A tyrosine on a loop of HypB, a hydrogenase accessory protein from Desulfurellales, marked one side of the site where a 68-residue minibinder sat. All structures and outcomes here were computed, and none was checked by experiment.

Target: MKRIVVEKKILEKNDDIANSIRNLLDKNHIFSLNVMSSPGAGKTTLIERIVEALKPEYKIAAIDGDLDTQRDAQRIAALGIEAVQINTSGTCHLDSSMVQKALNDISLDLDLLIIENVGNLVCPASFYLGTHKNAVLISTPEGDDKVKKYPTMFNIADVVLINKMDIAQFVNFNVEKVENEIKELNPNAIIFKISAIKNEGLSEFINWIKKNIELLKHQ

Starting binder, the first parent: MRSINYELYKYFLKEYKEKLKEKFPNIDESNEDNFSEDEEITKFQYEFFAKRRPKRAELMKKLEKERQ

Co-folded model of the target and the binder:
């Protein structure tokens, strides 16, 4: 009983702050992408490929909610962009107050903000961060059971990326089943089949990001 | 201005929580992290959202028009 009341207050406050973040991003014409995944799906590598492809043309910053170490933020910063790491204090997700604090340390002269959420397919689905689009990353070695195991995550996804396609046949991953299950929950989700480490299959996803950046820049 | 995905989430959230409690009266809703380990709960979640796919699509199109 008391725990339910505390959660309601937390989520209501989270939404208020998230709306303030969204207003700030819209005012400054910054497109924002919330990247969520299971652990080990290749989220940091994916973000590196996005930055490498878009940095020549666009100003990019990243916020990293990784639980383990500063290494993911350091990897992204080594690409020559602003990168801020959030200390989640052991929580399995980012919330809007954490993102708001991180934004205070980032120049708003940006075209793209990438949020690397905590590697968890449950907790992050409940916390709206004010970002424009949700990208959900899964990988073939983790198995093809994630959509039915985590339906709420796939229900909020704008994009689903299936990573490590280069080894799909070696791990018996049924891609068609996964695609069908995603579309059964969320027919508007865009599905990309990629190998981030091999830089394969990413061009359509990168073009999708560019289109969203350009929409906000010209409003 | 809220994202379309967030508006769709909020639209179904009340009904989702009501039917979840109806189906699983003893469920601890404050501990959703553990739902993924219960196949009866995850089956319910999947079927709930899958059955509402047509309404979700209708609402998505309506929200997209309003933003133009």
């Amino acid at each position: 009983m008391k725990r339910i009341v505390v959660e309601k207050k937390i989520l209501e406050k989270n939404d208020d702050i998230a709306n303030s973040i969204r207003n700030l991003l819209d005012k400054n014409h910054i497109f924002s992408l919330n990247v969520m995944s299971s652990p080990g799906a290749g989220k940091t590598t994916l973000i590196e490929r996005i930055v490498e492809a878009l940095k020549p043309e666009y100003k990019i910053a990243a916020i990293d909610g990784d639980l383990d170490t500063q290494r993911d933020a350091q990897r992204i910063a080594a690409l020559g962009i602003e990168a801020v790491q959030i200390n989640t204090s052991g929580t399995c997700h980012l919330d809007s107050s954490m993102v708001q604090k991180a934004l205070n340390d980032i120049s708003l002269d940006l075209d793209l903000l990438i949020i690397e959420n905590v590697g968890n397919l449950v907790c992050p689905a409940s916390f709206y961060l004010g970002t424009h689009k949700n990208a959900v990353l899964i990988s073939t070695p983790e198995g093809d059971d994630k959509v039915k195991k985590y339906p709420t995550m796939f229900n909020i996804a704008d994009v689903v990326l299936i990573n490590k396609m280069d080894i799909a046949q070696f791990v018996n991953f049924n891609v068609e089943k996964v695609e069908n299950e995603i579309k059964e929950l969320n027919p508007n989700a865009i599905i990309f089949k990629i190998s981030a480490i091999k830089n394969e299959g990413l061009s359509e996803f990168i073009n999708w990001i560019k289109k969203n950046i350009e929409l906000l820049k010209h409003q | 201005m809220r994202s379309i995905n967030y508006e769709l989430y909020k639209y179904f959230l009340k009904e989702y929580k009501e039917k979840l409690k109806e189906k699983f009266p003893n469920i601890d809703e404050s501990n959703e992290d553990n739902f993924s380990e219960d196949e009866e709960i995850t089956k319910f979640q999947y079927e709930f959202f899958a059955k509402r796919r047509p309404k979700r699509a209708e609402l998505m199109k309506k929200l997209e028009k309003e933003r133009q």

## Step 1: p.Met1Arg and p.Asn5Phe

Binder Met1 grazed target Arg22, Asn23 and Tyr128, while Asn5, in helix 1, hydrogen-bonded to Asp158 and the Ile156 backbone. From what the model said, the swaps likely diminished binding greatly, and the parent stayed. No reliable pose emerged. Phenylalanine cannot supply asparagine's side-chain hydrogen bonds, though either swap could have been responsible.

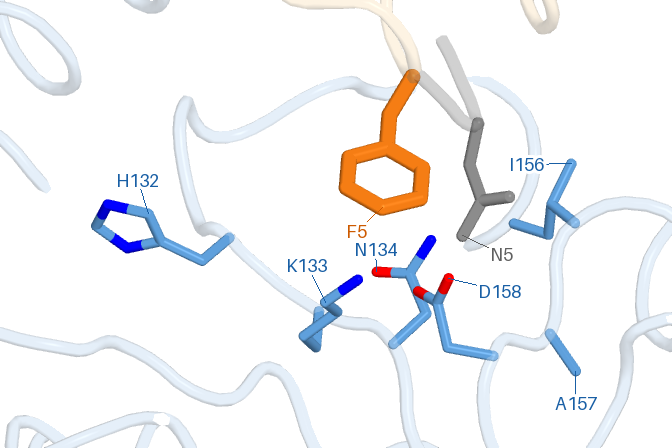
p.Asn5Phe overlaid on the parent's pose near target Ile156 and Asp158, with the old side chain gray, the new one orange and target residues blue. Throughout, dashed lines are the polar contacts of just the one model drawn; only those that persist from model to model count as bonds in the text.

## Step 2: p.Tyr9Pro and p.Ser30Gln

Binder Tyr9, in helix 1, rested against target Ile156, and loop residue Ser30 against Arg3. Per the model, the pair probably lowered affinity sharply, so it was dropped. The binder could not be placed with confidence. Proline may have both disrupted the helix and removed aromatic packing.

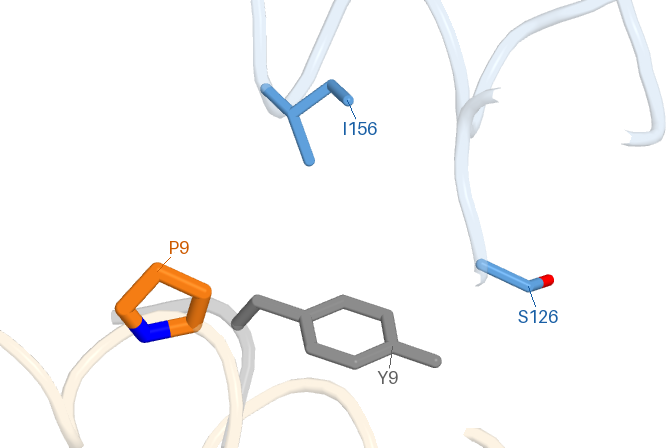
p.Tyr9Pro overlaid on the parent's pose near target Ser126 and Ile156.

## Step 3: p.Tyr6Gln

Binder Tyr6, in helix 1, lay against target Tyr128. The model said the swap left the interface about as strong, and the parent was retained. Gln6 still touched Tyr128 and hydrogen-bonded to Asn134, while binder Asn5 reached the Ala157 backbone and Tyr9 met Asn155. These gains perhaps just offset the lost ring.

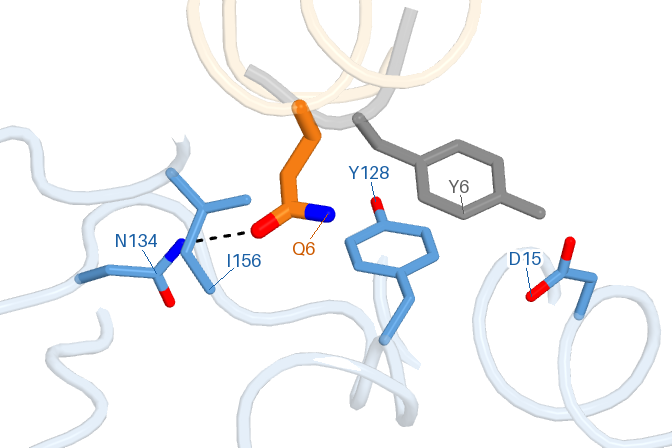
p.Tyr6Gln with target Tyr128, Asn134 and Ile156.

## Step 4: p.Lys10Met and p.Tyr46Leu

Binder Lys10, in helix 1, formed a salt bridge with target Asp15. Tyr46, in helix 3, nestled among Lys148, Pro151, Glu181, Glu184 and Leu185, hydrogen-bonding to Glu184 and the Glu181 backbone. Relative to the parent, the variant was predicted to bind far worse and was discarded. Its placement was uncertain. Losing the charge, the ring with its hydroxyl, or both could explain this.

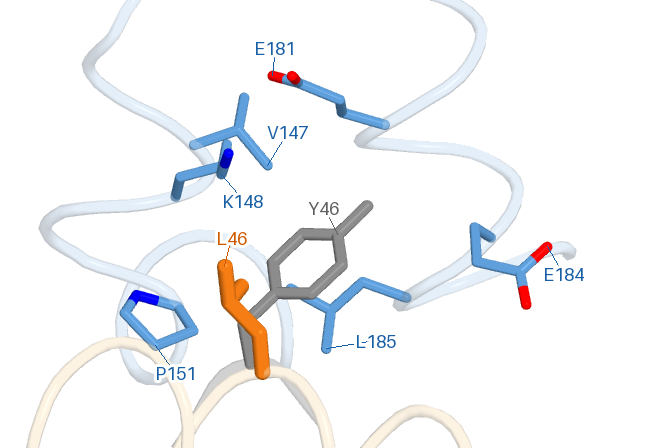
p.Tyr46Leu among target Lys148, Pro151, Glu181, Glu184 and Leu185.

## Step 5: p.Lys10Arg and p.Tyr46Ser

The same binder residues were swapped: Lys10, paired with target Asp15, and Tyr46, lodged between Pro151 and Glu184. Following these swaps, predicted binding was greatly reduced, and neither was kept. There was no dependable pose. Arginine preserved the charge, so suspicion fell on serine, whose hydroxyl sits on too short a side chain to stand in for tyrosine.

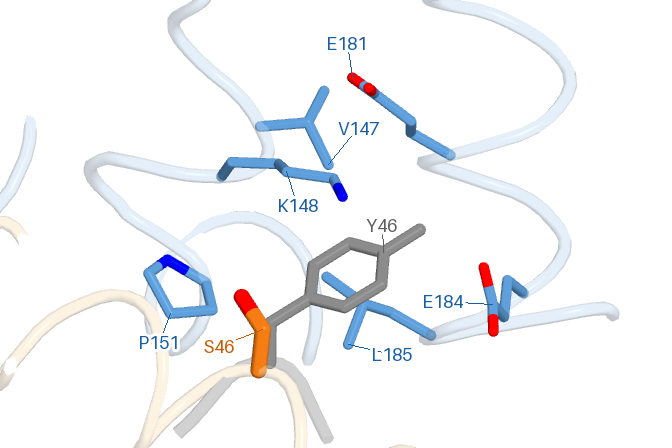
p.Tyr46Ser among target Pro151, Glu181, Glu184 and Leu185.

## Step 6: p.Arg2Asp

Binder Arg2, in the N-terminal loop, only brushed target Asn19, Arg22 and Tyr128. Modelled binding after the swap was much weaker, and the parent stayed. No trustworthy pose was found. Such faint contacts hardly explained the loss, although reversing the charge in the region of target Asp15 may have mattered.

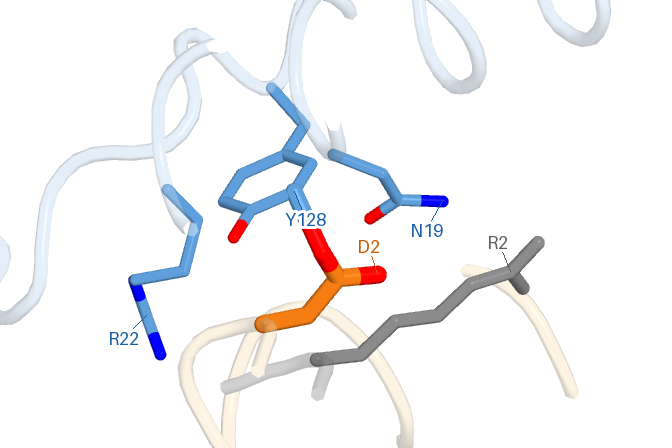
p.Arg2Asp near target Asn19, Arg22 and Tyr128.

## Step 7: p.Thr42Gln and p.Arg53Val

In binder helix 3, Thr42 touched target Lys149, and Arg53 lay along Glu184 and Pro187. From what the model said, the swaps likely diminished binding, so they were dropped. The pose became uncertain. Valine lacks arginine's reach and its charge complementary to Glu184, but the effect of Gln42 could not be separated out.

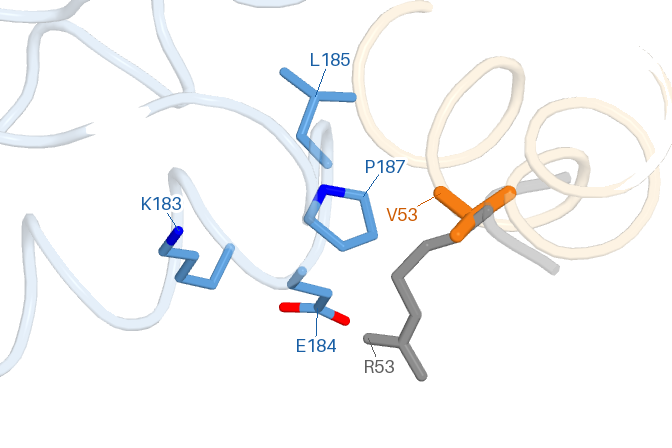
p.Arg53Val beside target Glu184 and Pro187.

## Step 8: p.Ser30Asn and p.Tyr46Lys

Binder Ser30 leaned on target Arg3, and Tyr46 filled the pocket lined by Pro151, Glu181, Glu184 and Leu185. Per the model, the pair probably lowered affinity severely and was set aside. No convincing pose resulted. Despite the nearby glutamates, a flexible lysine may have been a poor substitute for a broad ring, though Asn30 could also have contributed.

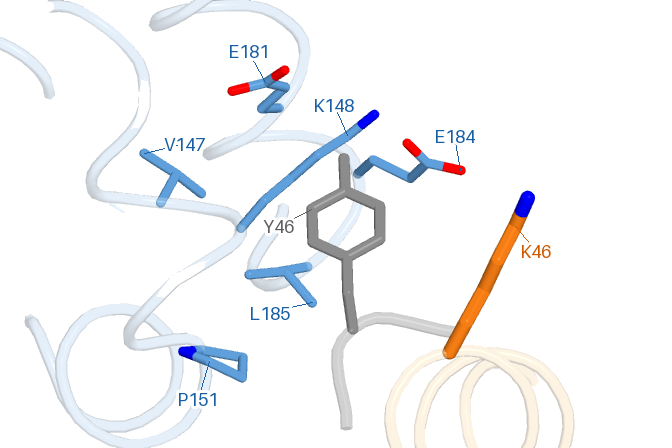
p.Tyr46Lys among target Lys148, Glu181, Glu184 and Leu185.

## Step 9: p.Ser3Pro

Binder Ser3, in the N-terminal loop, touched target Tyr128 and hydrogen-bonded to it through the backbone. The model said the swap greatly strengthened the interface, and the variant became the parent. Pro3 gave up that bond but sat against both Tyr128 and His132. Binder Arg2 gained a salt bridge to Asp15, and Asn5 engaged Ala157, while Ser30 left Arg3. Proline plausibly stiffened the loop in a shape that positioned its neighbours well.

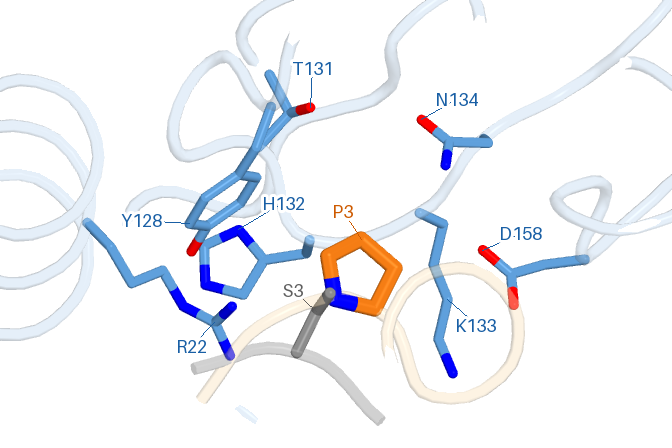
p.Ser3Pro with target Tyr128, His132 and Lys133.

## Step 10: p.Glu32Pro

Binder Glu32, in helix 2, made glancing contact with target Val122 and Ser126. Relative to the parent, the variant was expected to bind worse and was not kept. Pro32 did settle against Val122, so the contacts did not explain the decline. Proline may have strained the helix.

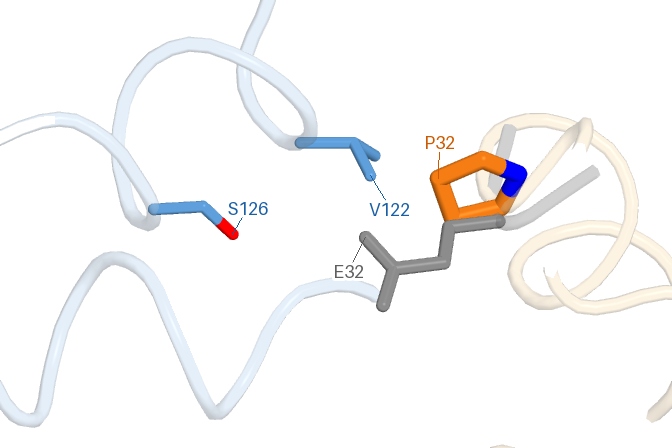
p.Glu32Pro near target Val122 and Ser126.

## Step 11: p.Gln45Met and p.Ala57Leu

In binder helix 3, Gln45 rested on target Pro151, and Ala57 had no lasting contact. Following the swaps, predicted binding was enhanced, and both were carried forward. Met45 stayed on Pro151, and Leu57 reached Pro187. Binder Tyr16 also met Thr152 and Arg53 hydrogen-bonded to the Lys183 backbone, while Glu37 lost its salt bridge to Lys149. Covering the proline rings with nonpolar side chains probably helped, though neither swap was tested alone.

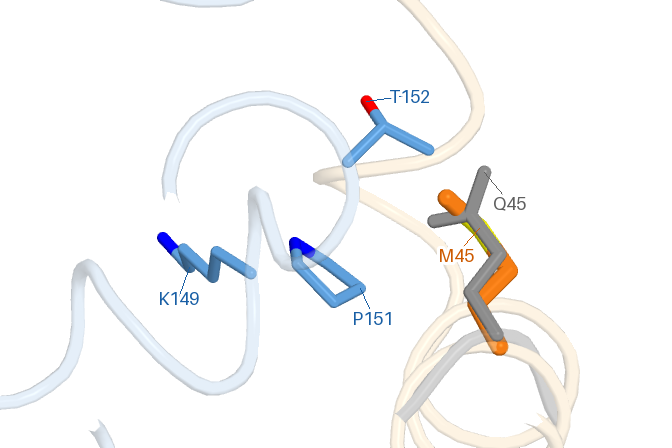
p.Gln45Met with target Lys149, Pro151 and Thr152.

## Step 12: p.Asn5Leu and p.Tyr6Glu

Binder Asn5 now hydrogen-bonded to target Asp158, Asn188 and the Ala157 backbone. Tyr6 touched Tyr128 and Ile156 and bonded to the Ser126 backbone. Computed binding after the swaps was far weaker, and the parent stayed. The model found no secure placement. As in step 1, a nonpolar residue at position 5 could not maintain the polar network, and Glu6 may also have been repelled by target Asp15.

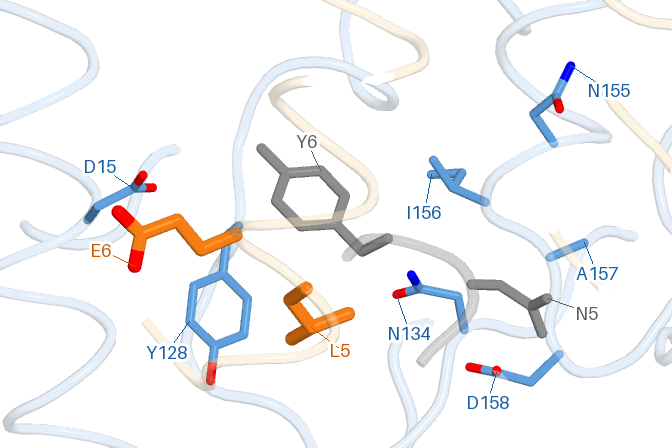
p.Asn5Leu and p.Tyr6Glu overlaid on the parent's pose near target Asp15, Tyr128, Ile156 and Asp158.

## Step 13: p.Tyr6Gln and p.Asp33Glu

Binder Tyr6 contacted target Ser126, Tyr128 and Ile156, while Asp33, in helix 2, skimmed Asn120, Val122 and Cys123. From what the model said, the pair likely enhanced binding, and it entered the parent. Gln6 stayed against Tyr128 and Ile156 and hydrogen-bonded to Asn134. Glu33 bonded to Asn120 and lay against Val122 and Cys123, and the binder's Met1 backbone bonded to Tyr128. Glutamate's extra reach was a plausible cause, since p.Tyr6Gln had been neutral in step 3, but that was on a different parent.

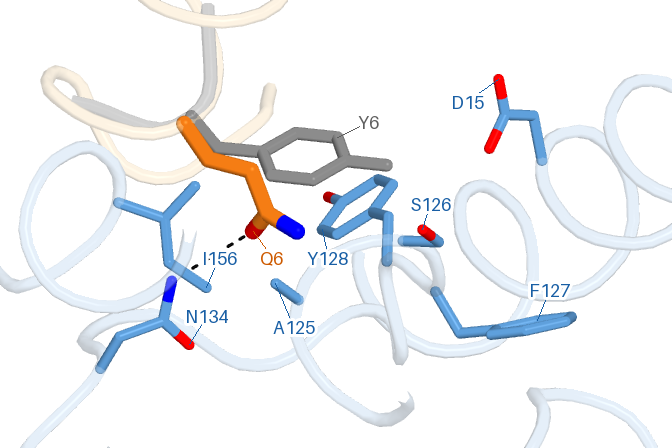
p.Tyr6Gln with target Ser126, Tyr128, Asn134 and Ile156.

## Step 14: p.Asn31Asp and p.Asn34Lys

Neither binder Asn31, in a loop, nor Asn34, in helix 2, touched the target consistently. Per the model, the swaps probably left affinity about the same, and they were not adopted. The new residues also stayed clear, which likely explained the indifference. Binder Ser30, by then back against target Arg3, slipped off it without evident cost.

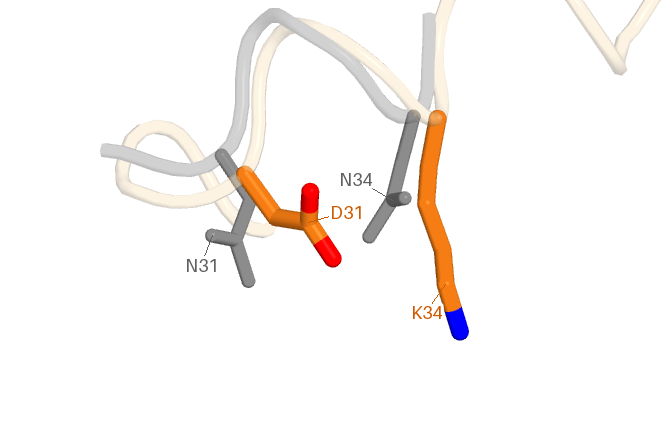
p.Asn31Asp and p.Asn34Lys, with no target residue close enough to draw.

## Step 15: p.Met45Val and p.Arg53Asp

Binder Met45 covered target Pro151, while Arg53 lay along Glu184 and Pro187 and bonded to the Lys183 backbone. The model said the swaps badly weakened the interface, so the parent stayed. No firm pose remained. Like valine in step 7, aspartate lacked arginine's length and positive charge, and it may have repelled Glu184. Val45 might also have fallen short of Pro151.

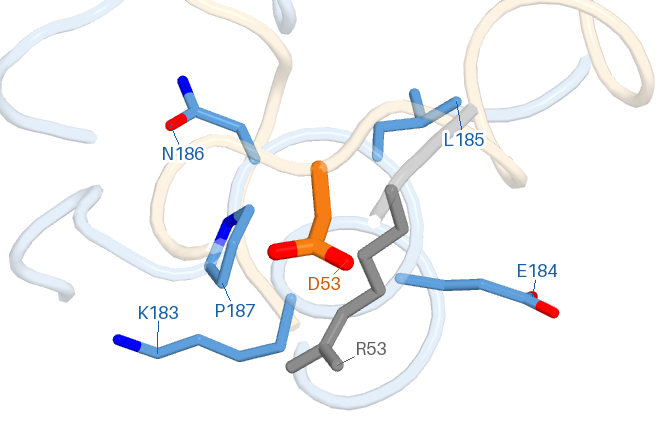
p.Arg53Asp overlaid on the parent's pose near target Lys183, Glu184 and Pro187.

## The final design

The best design came from step 13 and carried p.Ser3Pro, p.Tyr6Gln, p.Asp33Glu, p.Gln45Met and p.Ala57Leu. It had a confidently modelled interface and was predicted to bind far better than the start.

Final binder: MRPINQELYKYFLKEYKEKLKEKFPNIDESNEENFSEDEEITKFMYEFFAKRRPKRLELMKKLEKERQ

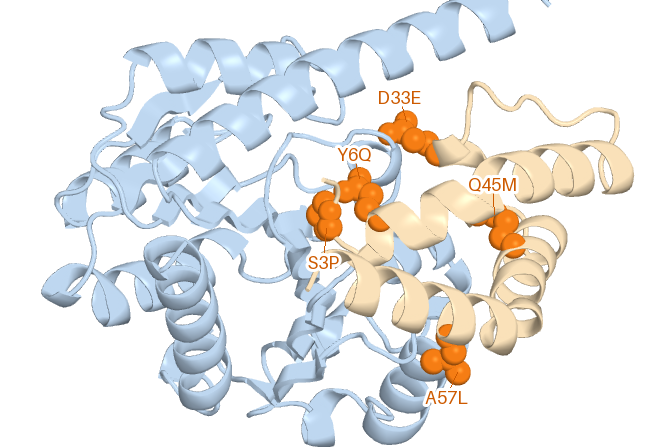
The final complex, with the target pale blue, the binder pale orange and side chains that differ from the start as orange spheres.

## What the target wanted

At the binder's N-terminus, the predictions favored a rigid Pro3 against target Tyr128 and His132, positive residues at positions 2 and 10 for Asp15, and a hydrogen-bonding Asn5 at Ala157 and Asp158. Position 6 accepted tyrosine or glutamine, and Tyr9 covered target Ile156.

Further along the binder, they favored Tyr46 for its ring and hydroxyl among target Pro151, Glu181, Glu184 and Leu185, and a long, positive Arg53 beside Glu184. Nonpolar Met45 and Leu57 suited target Pro151 and Pro187, and Glu33 reached Asn120. Support for these preferences, apart from Pro3, Arg2 and position 6, came from paired swaps and contacts.

The predictions argued against proline at binder helix positions 9 and 32, acidic residues at 2 and 53, nonpolar residues at 5, and leucine, serine or lysine at 46. Swaps at positions 31 and 34, clear of the target, offered no predicted gain.